The starting design was a 66-residue minibinder modelled against a DUF3168 domain-containing protein from Micrococcaceae, with its second and third helices lying across the target's strands and adjoining loops. The target sequence used may represent one domain of that protein.

Target sequence: MIKEHYDAVKALLPGTVRVHMWNVPADPVYPYVVLWGDLGEESSGGPDGDSLRDDPDVLSIRIRATYVGLNGDSMLIVARNARAALNRKTPVVAGWHPNPLRQAVLMDGQVDTDVTLTGGGNPTYAVDEFALVSHKL

Starting design: MKKLSIEEMREEVRKMFGKVKSKKELKNKIAMLLAKQAHANPGGLTFKQQDAFMKEMLEEYEEAKQ

Modelled complex:
Amino acid sequence: MIKEHYDAVKALLPGTVRVHMWNVPADPVYPYVVLWGDLGEESSGGPDGDSLRDDPDVLSIRIRATYVGLNGDSMLIVARNARAALNRKTPVVAGWHPNPLRQAVLMDGQVDTDVTLTGGGNPTYAVDEFALVSHKL
Amino acid sequence: MKKLSIEEMREEVRKMFGKVKSKKELKNKIAMLLAKQAHANPGGLTFKQQDAFMKEMLEEYEEAKQ
């Protein structure tokens, strides 16, 4: 069910936001967002997380959004658009009840001085982490 | 971007120790390195391994400053 939750989070982003899942192709088109995250933690709601059931009924995922722009302004615009679509929004997953996503800043805006773009200048990065907790219906 | 081993990533971070002005600046540069590695080369460190890498490198930085 992890994949279905990632697909549902991606689906919250508007079509005008360029989204890559996990990795980025060589020579990407700016600006963009990368959605990536952990494999999630599953539990059956017991006090110590052990389950006597075959199926888990709680899923916790740390989902990150990396925002990348040609410059700081380009990055801030895509970050604003992605945050508006994700923060405190609830993805829709059949058979599950996810909580609203909760955003935190993982990395402040940073210029990547090791990369020089074809037109000159350096790309700018930022990273958010969103907490996703989902309960099986 | 070139896939780096965990030891190669440690060496890159150690080069930053003398260049950064604060632990916060170092944390941001490490986070950028980890994100760039993950996005160019999937199948790298898990989030738990990235958290451990960050913690270990920040501790090493603080010890070097003492």

On helix 2, binder Ala31 and Met32 lay against target Met107, and binder Ala35, Ala38 and His39 gathered around target Trp36. Binder Lys24, Asn28 and Lys36 met the target loop bearing Asp108 and Asp112. On helix 3, binder Phe47, Gln50 and Asp51 faced the patch formed by target Arg62 and Arg64, while binder Lys48 paired with target Glu41. All structures and effects on binding came from computation and were not measured. Each design was compared with its parent, the best design up to that point.

The replacement p.Asp51Asn, in helix 3, caused a large fall in predicted affinity. Aspartate had formed salt bridges with target Arg62 and Arg64, whereas asparagine kept only a hydrogen bond to Arg64. Because these side chains are almost identical in shape, the loss of negative charge beside the arginines was the likely cause.

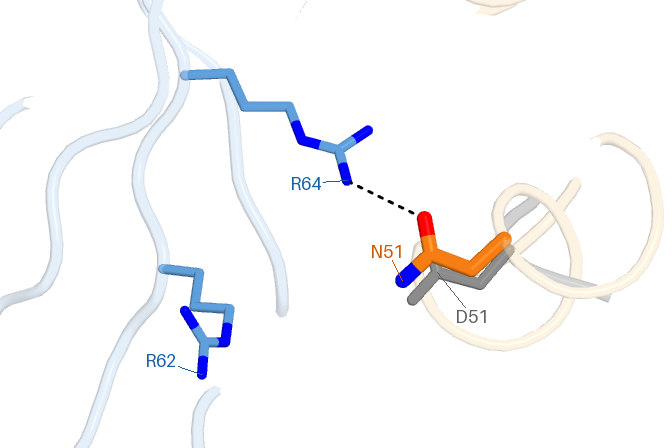
The p.Asp51Asn site with target Arg62 and Arg64, showing the old side chain in gray, the new one in orange and target residues in blue. These views use one predicted model apiece and draw its polar contacts as dashes; the text follows the consensus of the predictions, so the two can differ.

In helix 2, p.Asn28Glu ranked far lower than the parent. Asparagine had rested against target Met107 and Gln110 and hydrogen-bonded to the backbone of Asp108. The variant could not be placed reliably, so any explanation is tentative, but glutamate lacks the amide's hydrogen-bond donor and would bring a like charge close to Asp108.

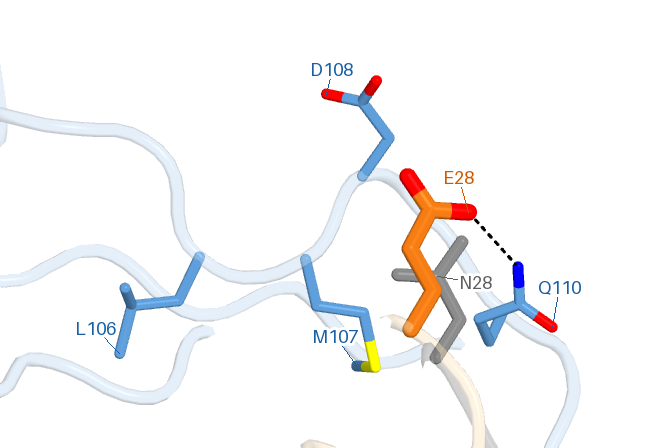
The p.Asn28Glu site with target Leu106, Met107, Asp108 and Gln110.

The design carrying p.Lys36Asn was predicted to bind much worse. In the parent, this helix 2 lysine lay along target Tyr125 and Asp112 and formed a salt bridge with the latter. No dependable bound structure emerged for the variant, whose short, neutral asparagine presumably supplied neither the reach nor the charge.

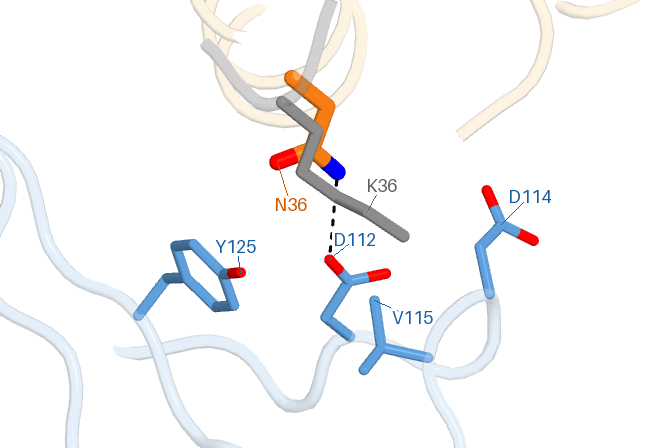
Target Asp112, Asp114, Val115 and Tyr125 around p.Lys36Asn.

With p.Phe47Asp, the design was far inferior by the score. The phenylalanine on helix 3 had covered target Trp36, Gly37, Asp38, Arg62 and Arg64, and the variant's placement was uncertain. Although the arginines might seem to invite an acid, aspartate probably removed useful nonpolar surface while putting a negative charge near target Asp38.

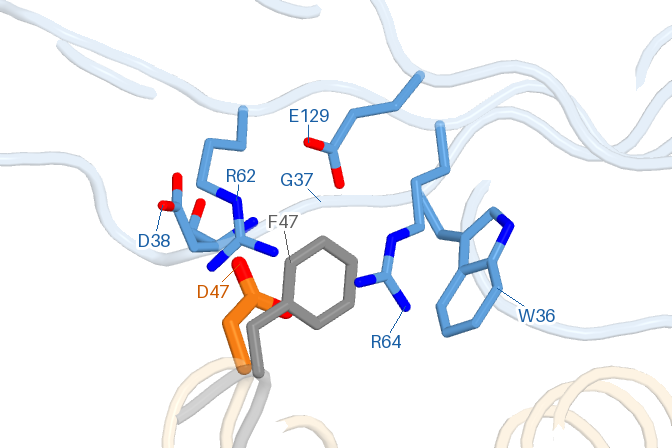
The p.Phe47Asp variant laid onto the parent's pose, with target Trp36, Gly37, Asp38, Arg62 and Arg64.

Predicted affinity fell steeply with p.Asp51Gln. Glutamine cannot reproduce the aspartate's salt bridges to target Arg62 and Arg64, and the modelled complex was too uncertain to show what it did instead. Together with the asparagine result, this suggested that a neutral amide of either length was a poor substitute for the charge.

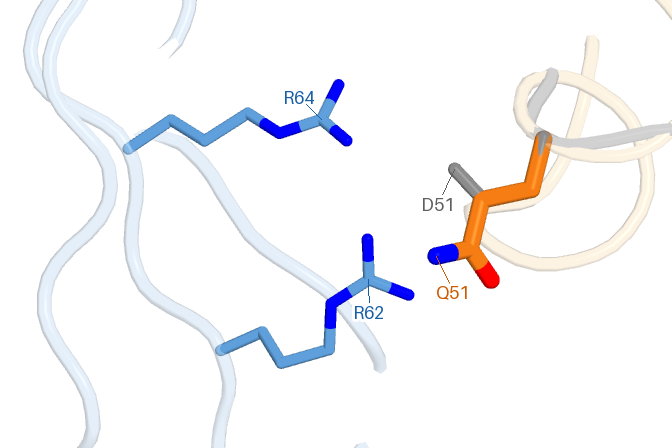
The p.Asp51Gln variant superimposed on the parent's pose, beside target Arg62 and Arg64.

The p.Asn28Arg design ranked much lower than the parent. Arginine might in principle have paired with target Asp108, but no convincing binding arrangement was found. As long side chains of either charge had now fared badly, the compact fit of asparagine against target Met107, Gln110 and the Asp108 backbone seemed to be what suited this site.

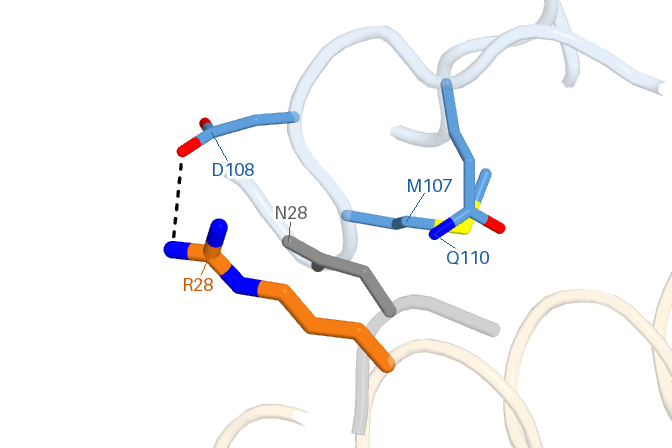
The p.Asn28Arg site with target Met107, Asp108 and Gln110.

The replacement p.Asp51Glu left predicted affinity about the same and was not carried forward. Glutamate retained the salt bridge to target Arg62 but not the one to Arg64. Its contrast with glutamine, which is similar in size, indicated that negative charge mattered more here than exact length.

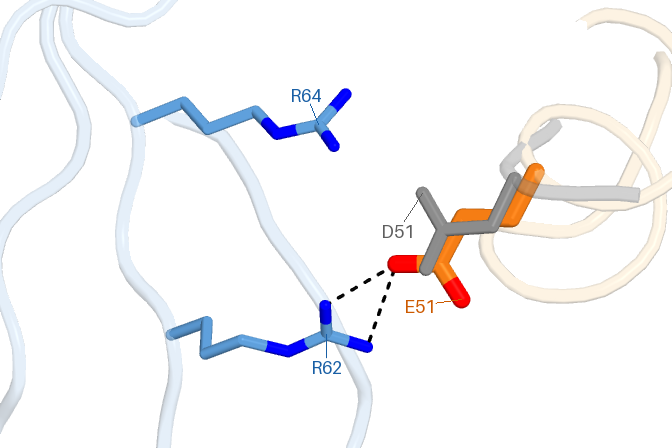
Target Arg62 and Arg64 beside p.Asp51Glu.

A design with p.Lys36Ser was predicted to bind far worse. Its position on the target was unresolved, but serine is uncharged and probably too small to replace either the lysine's pairing with target Asp112 or its contact with Tyr125.

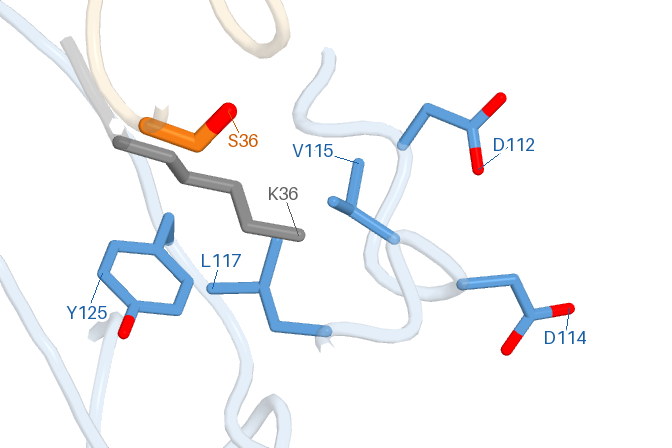
The p.Lys36Ser site with target Asp112, Asp114, Val115, Leu117 and Tyr125.

At the same position, p.Lys36Phe was greatly inferior by the score. An aromatic ring could conceivably have taken over the contact with target Tyr125, yet it offered nothing to the charge of Asp112, and no reliable complex was obtained. Nonpolar bulk alone apparently could not stand in for lysine.

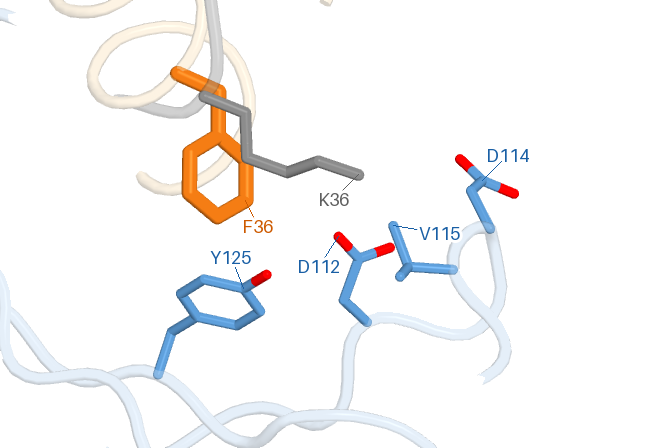
Target Asp112, Asp114, Val115 and Tyr125 around p.Lys36Phe.

With p.Lys36Arg, predicted affinity fell, though less than with the neutral replacements. Arginine preserved the contacts with target Asp112 and Tyr125, including the salt bridge, and also formed a salt bridge with Asp114. The contacts therefore did not explain the decline. Positive charge seemed to limit the loss, but lysine was retained.

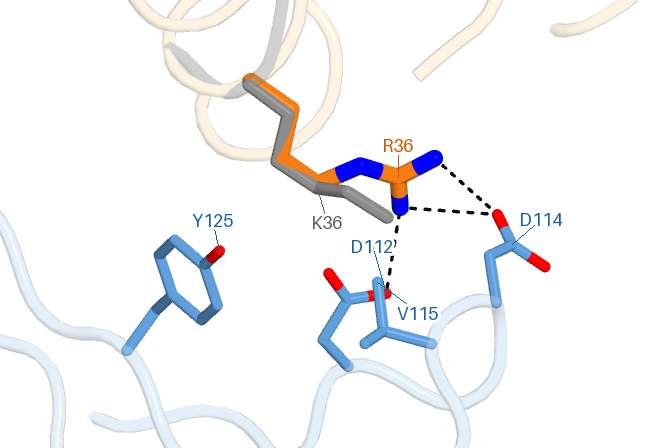
The p.Lys36Arg site with target Asp112, Asp114, Val115 and Tyr125.

Earlier in helix 2, p.Lys24Leu ranked about level with the parent and was not adopted. The lysine's salt bridge to target Asp108 disappeared, and leucine found no lasting contact with the target. This ion pair evidently contributed little, as often happens when water competes well for the charged groups.

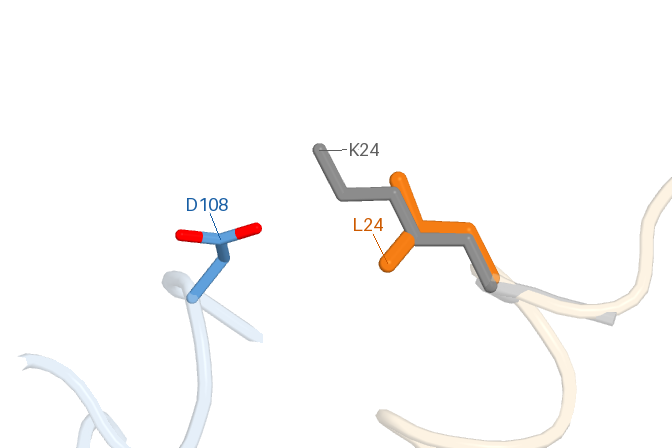
The p.Lys24Leu site opposite target Asp108.

The replacement p.Phe47Val raised predicted affinity, and this design became the parent. Valine stayed against target Gly37, Asp38 and Arg64 while giving up the ring's contacts with Trp36 and Arg62. A smaller footprint does not itself explain a gain. One reading, consistent with the aspartate result, was that the site preferred a nonpolar group and accommodated a compact one more easily.

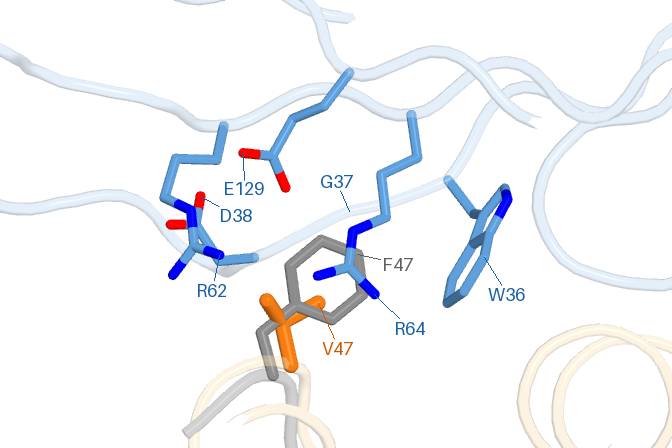
Target Trp36, Gly37, Asp38, Arg62 and Arg64 around p.Phe47Val.

Added to the Val47 parent, p.Ala31Met gave a design predicted to bind better, and it was carried forward. Alanine on helix 2 had reached only target Met107, whereas methionine extended to Trp36 and Leu106 as well. The flexible side chain probably filled unused space over these hydrophobic strand residues. The gain came even though binder Asn28 lost its hydrogen bonding to target Asp108, including the bond to the backbone.

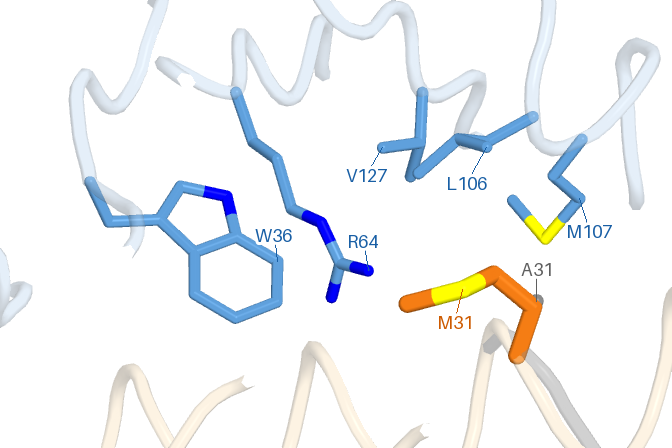
The p.Ala31Met site with target Trp36, Arg64, Leu106, Met107 and Val127.

The adjacent replacement p.Met32Leu was superior by the score and joined Met31 and Val47 in the parent. Leucine kept the methionine's contacts with target Met107, Asp112 and Tyr125 but dropped those with Gln110 and Val111. Meanwhile, binder Asn28 regained its hydrogen bond to the backbone of target Asp108. The shorter, less flexible leucine may have let helix 2 settle more comfortably against this loop, although it was tested only alongside Met31 and Val47.

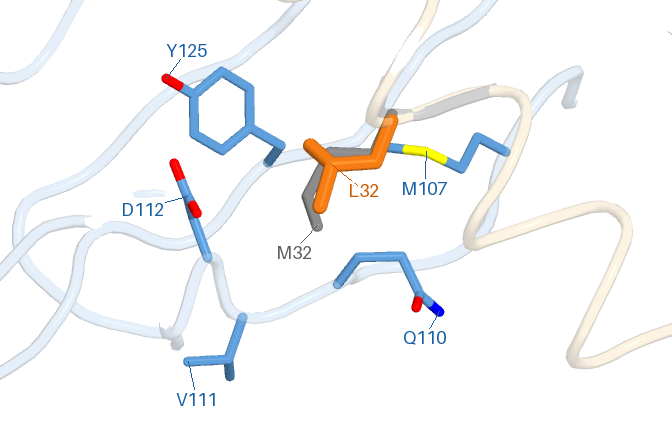
Target Met107, Gln110, Val111, Asp112 and Tyr125 around p.Met32Leu.

Against this parent, p.Ala38Gly ranked lower, so alanine was kept. The alanine on helix 2 had leaned on target Trp36 and made a backbone hydrogen bond to Asn23, while glycine merely grazed Trp36. Binder Asn28 also lost its contact with target Gln110 and its bond to the Asp108 backbone, and binder His39 lost its bond to the backbone of target Trp22. New contacts from binder Met31, Leu32 and His39 to target Val127, Gln110 and Trp36, respectively, did not compensate. Removing the methyl group plausibly loosened both the packing and the helix itself.

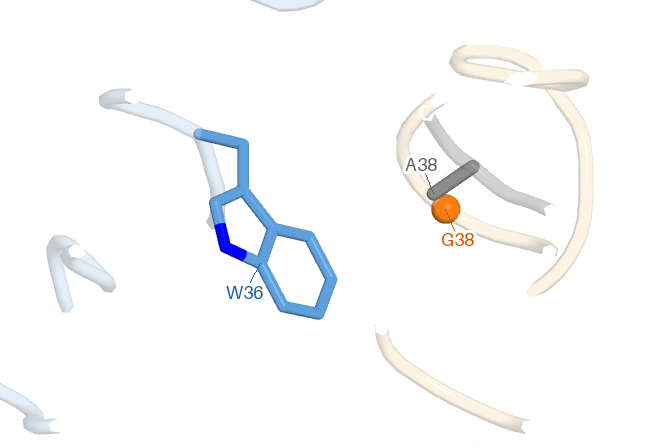
The p.Ala38Gly site beside target Trp36.

In helix 3, p.Gln50Glu produced essentially no change in predicted affinity and was not retained. Glutamine had touched target Trp36 and hydrogen-bonded to Arg64, whereas glutamate formed a salt bridge with Arg64. Binder Val47 gained contact with target Arg62, but binder Asp51 lost its own salt bridge to Arg64. The new acid thus appeared to take over an existing interaction with little net benefit.

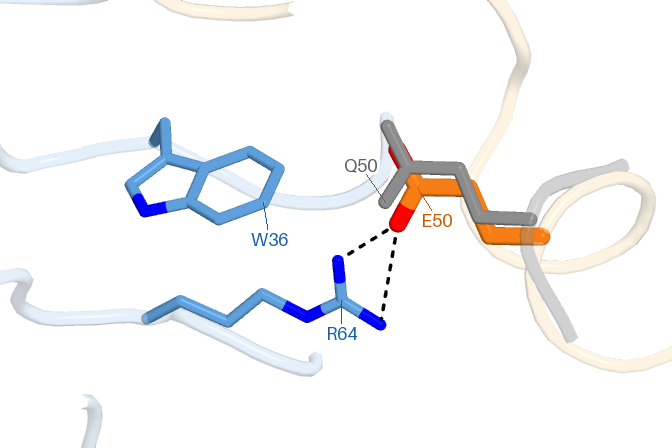
The p.Gln50Glu site with target Trp36 and Arg64.

The best design overall combined p.Ala31Met, p.Met32Leu and p.Phe47Val. It was predicted to bind far better than the starting design, and its interface was modelled with confidence.

Final design: MKKLSIEEMREEVRKMFGKVKSKKELKNKIMLLLAKQAHANPGGLTVKQQDAFMKEMLEEYEEAKQ

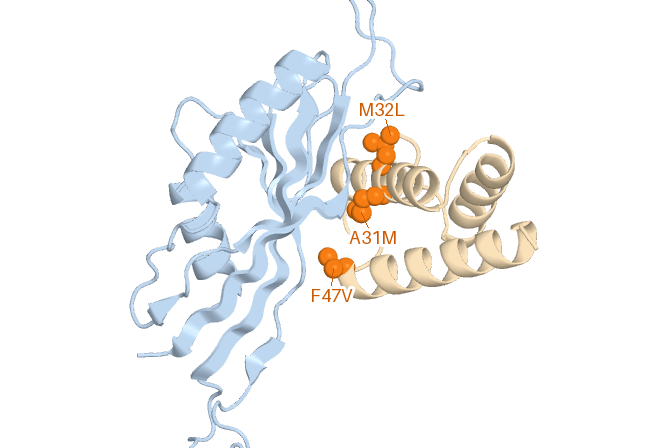
The final complex, with the target in pale blue, the binder in pale orange and the side chains that differ from the start as orange spheres.

Taken together, the predictions favored a binder that covered target Trp36, Leu106, Met107 and Tyr125 with well-fitted nonpolar side chains from helix 2: methionine at position 31, leucine at 32 and alanine at 38. On helix 3, they preferred a compact valine at 47. Binder Ala35 and His39 also sat on target Trp36, with the histidine hydrogen-bonding to target Trp22, Val24 and Thr66, but neither position was varied.

Around this core, the predictions favored asparagine at binder position 28 beside the target Asp108 backbone, lysine at 36 against target Asp112 and Tyr125, and an acid of either length at 51 facing the target's arginines. Binder positions 24 and 50 each tolerated the replacement tried. The changes to avoid, by the same predictions, were neutral residues at 36 or 51, arginine at 36, long charged side chains at 28, aspartate at 47 and glycine at 38.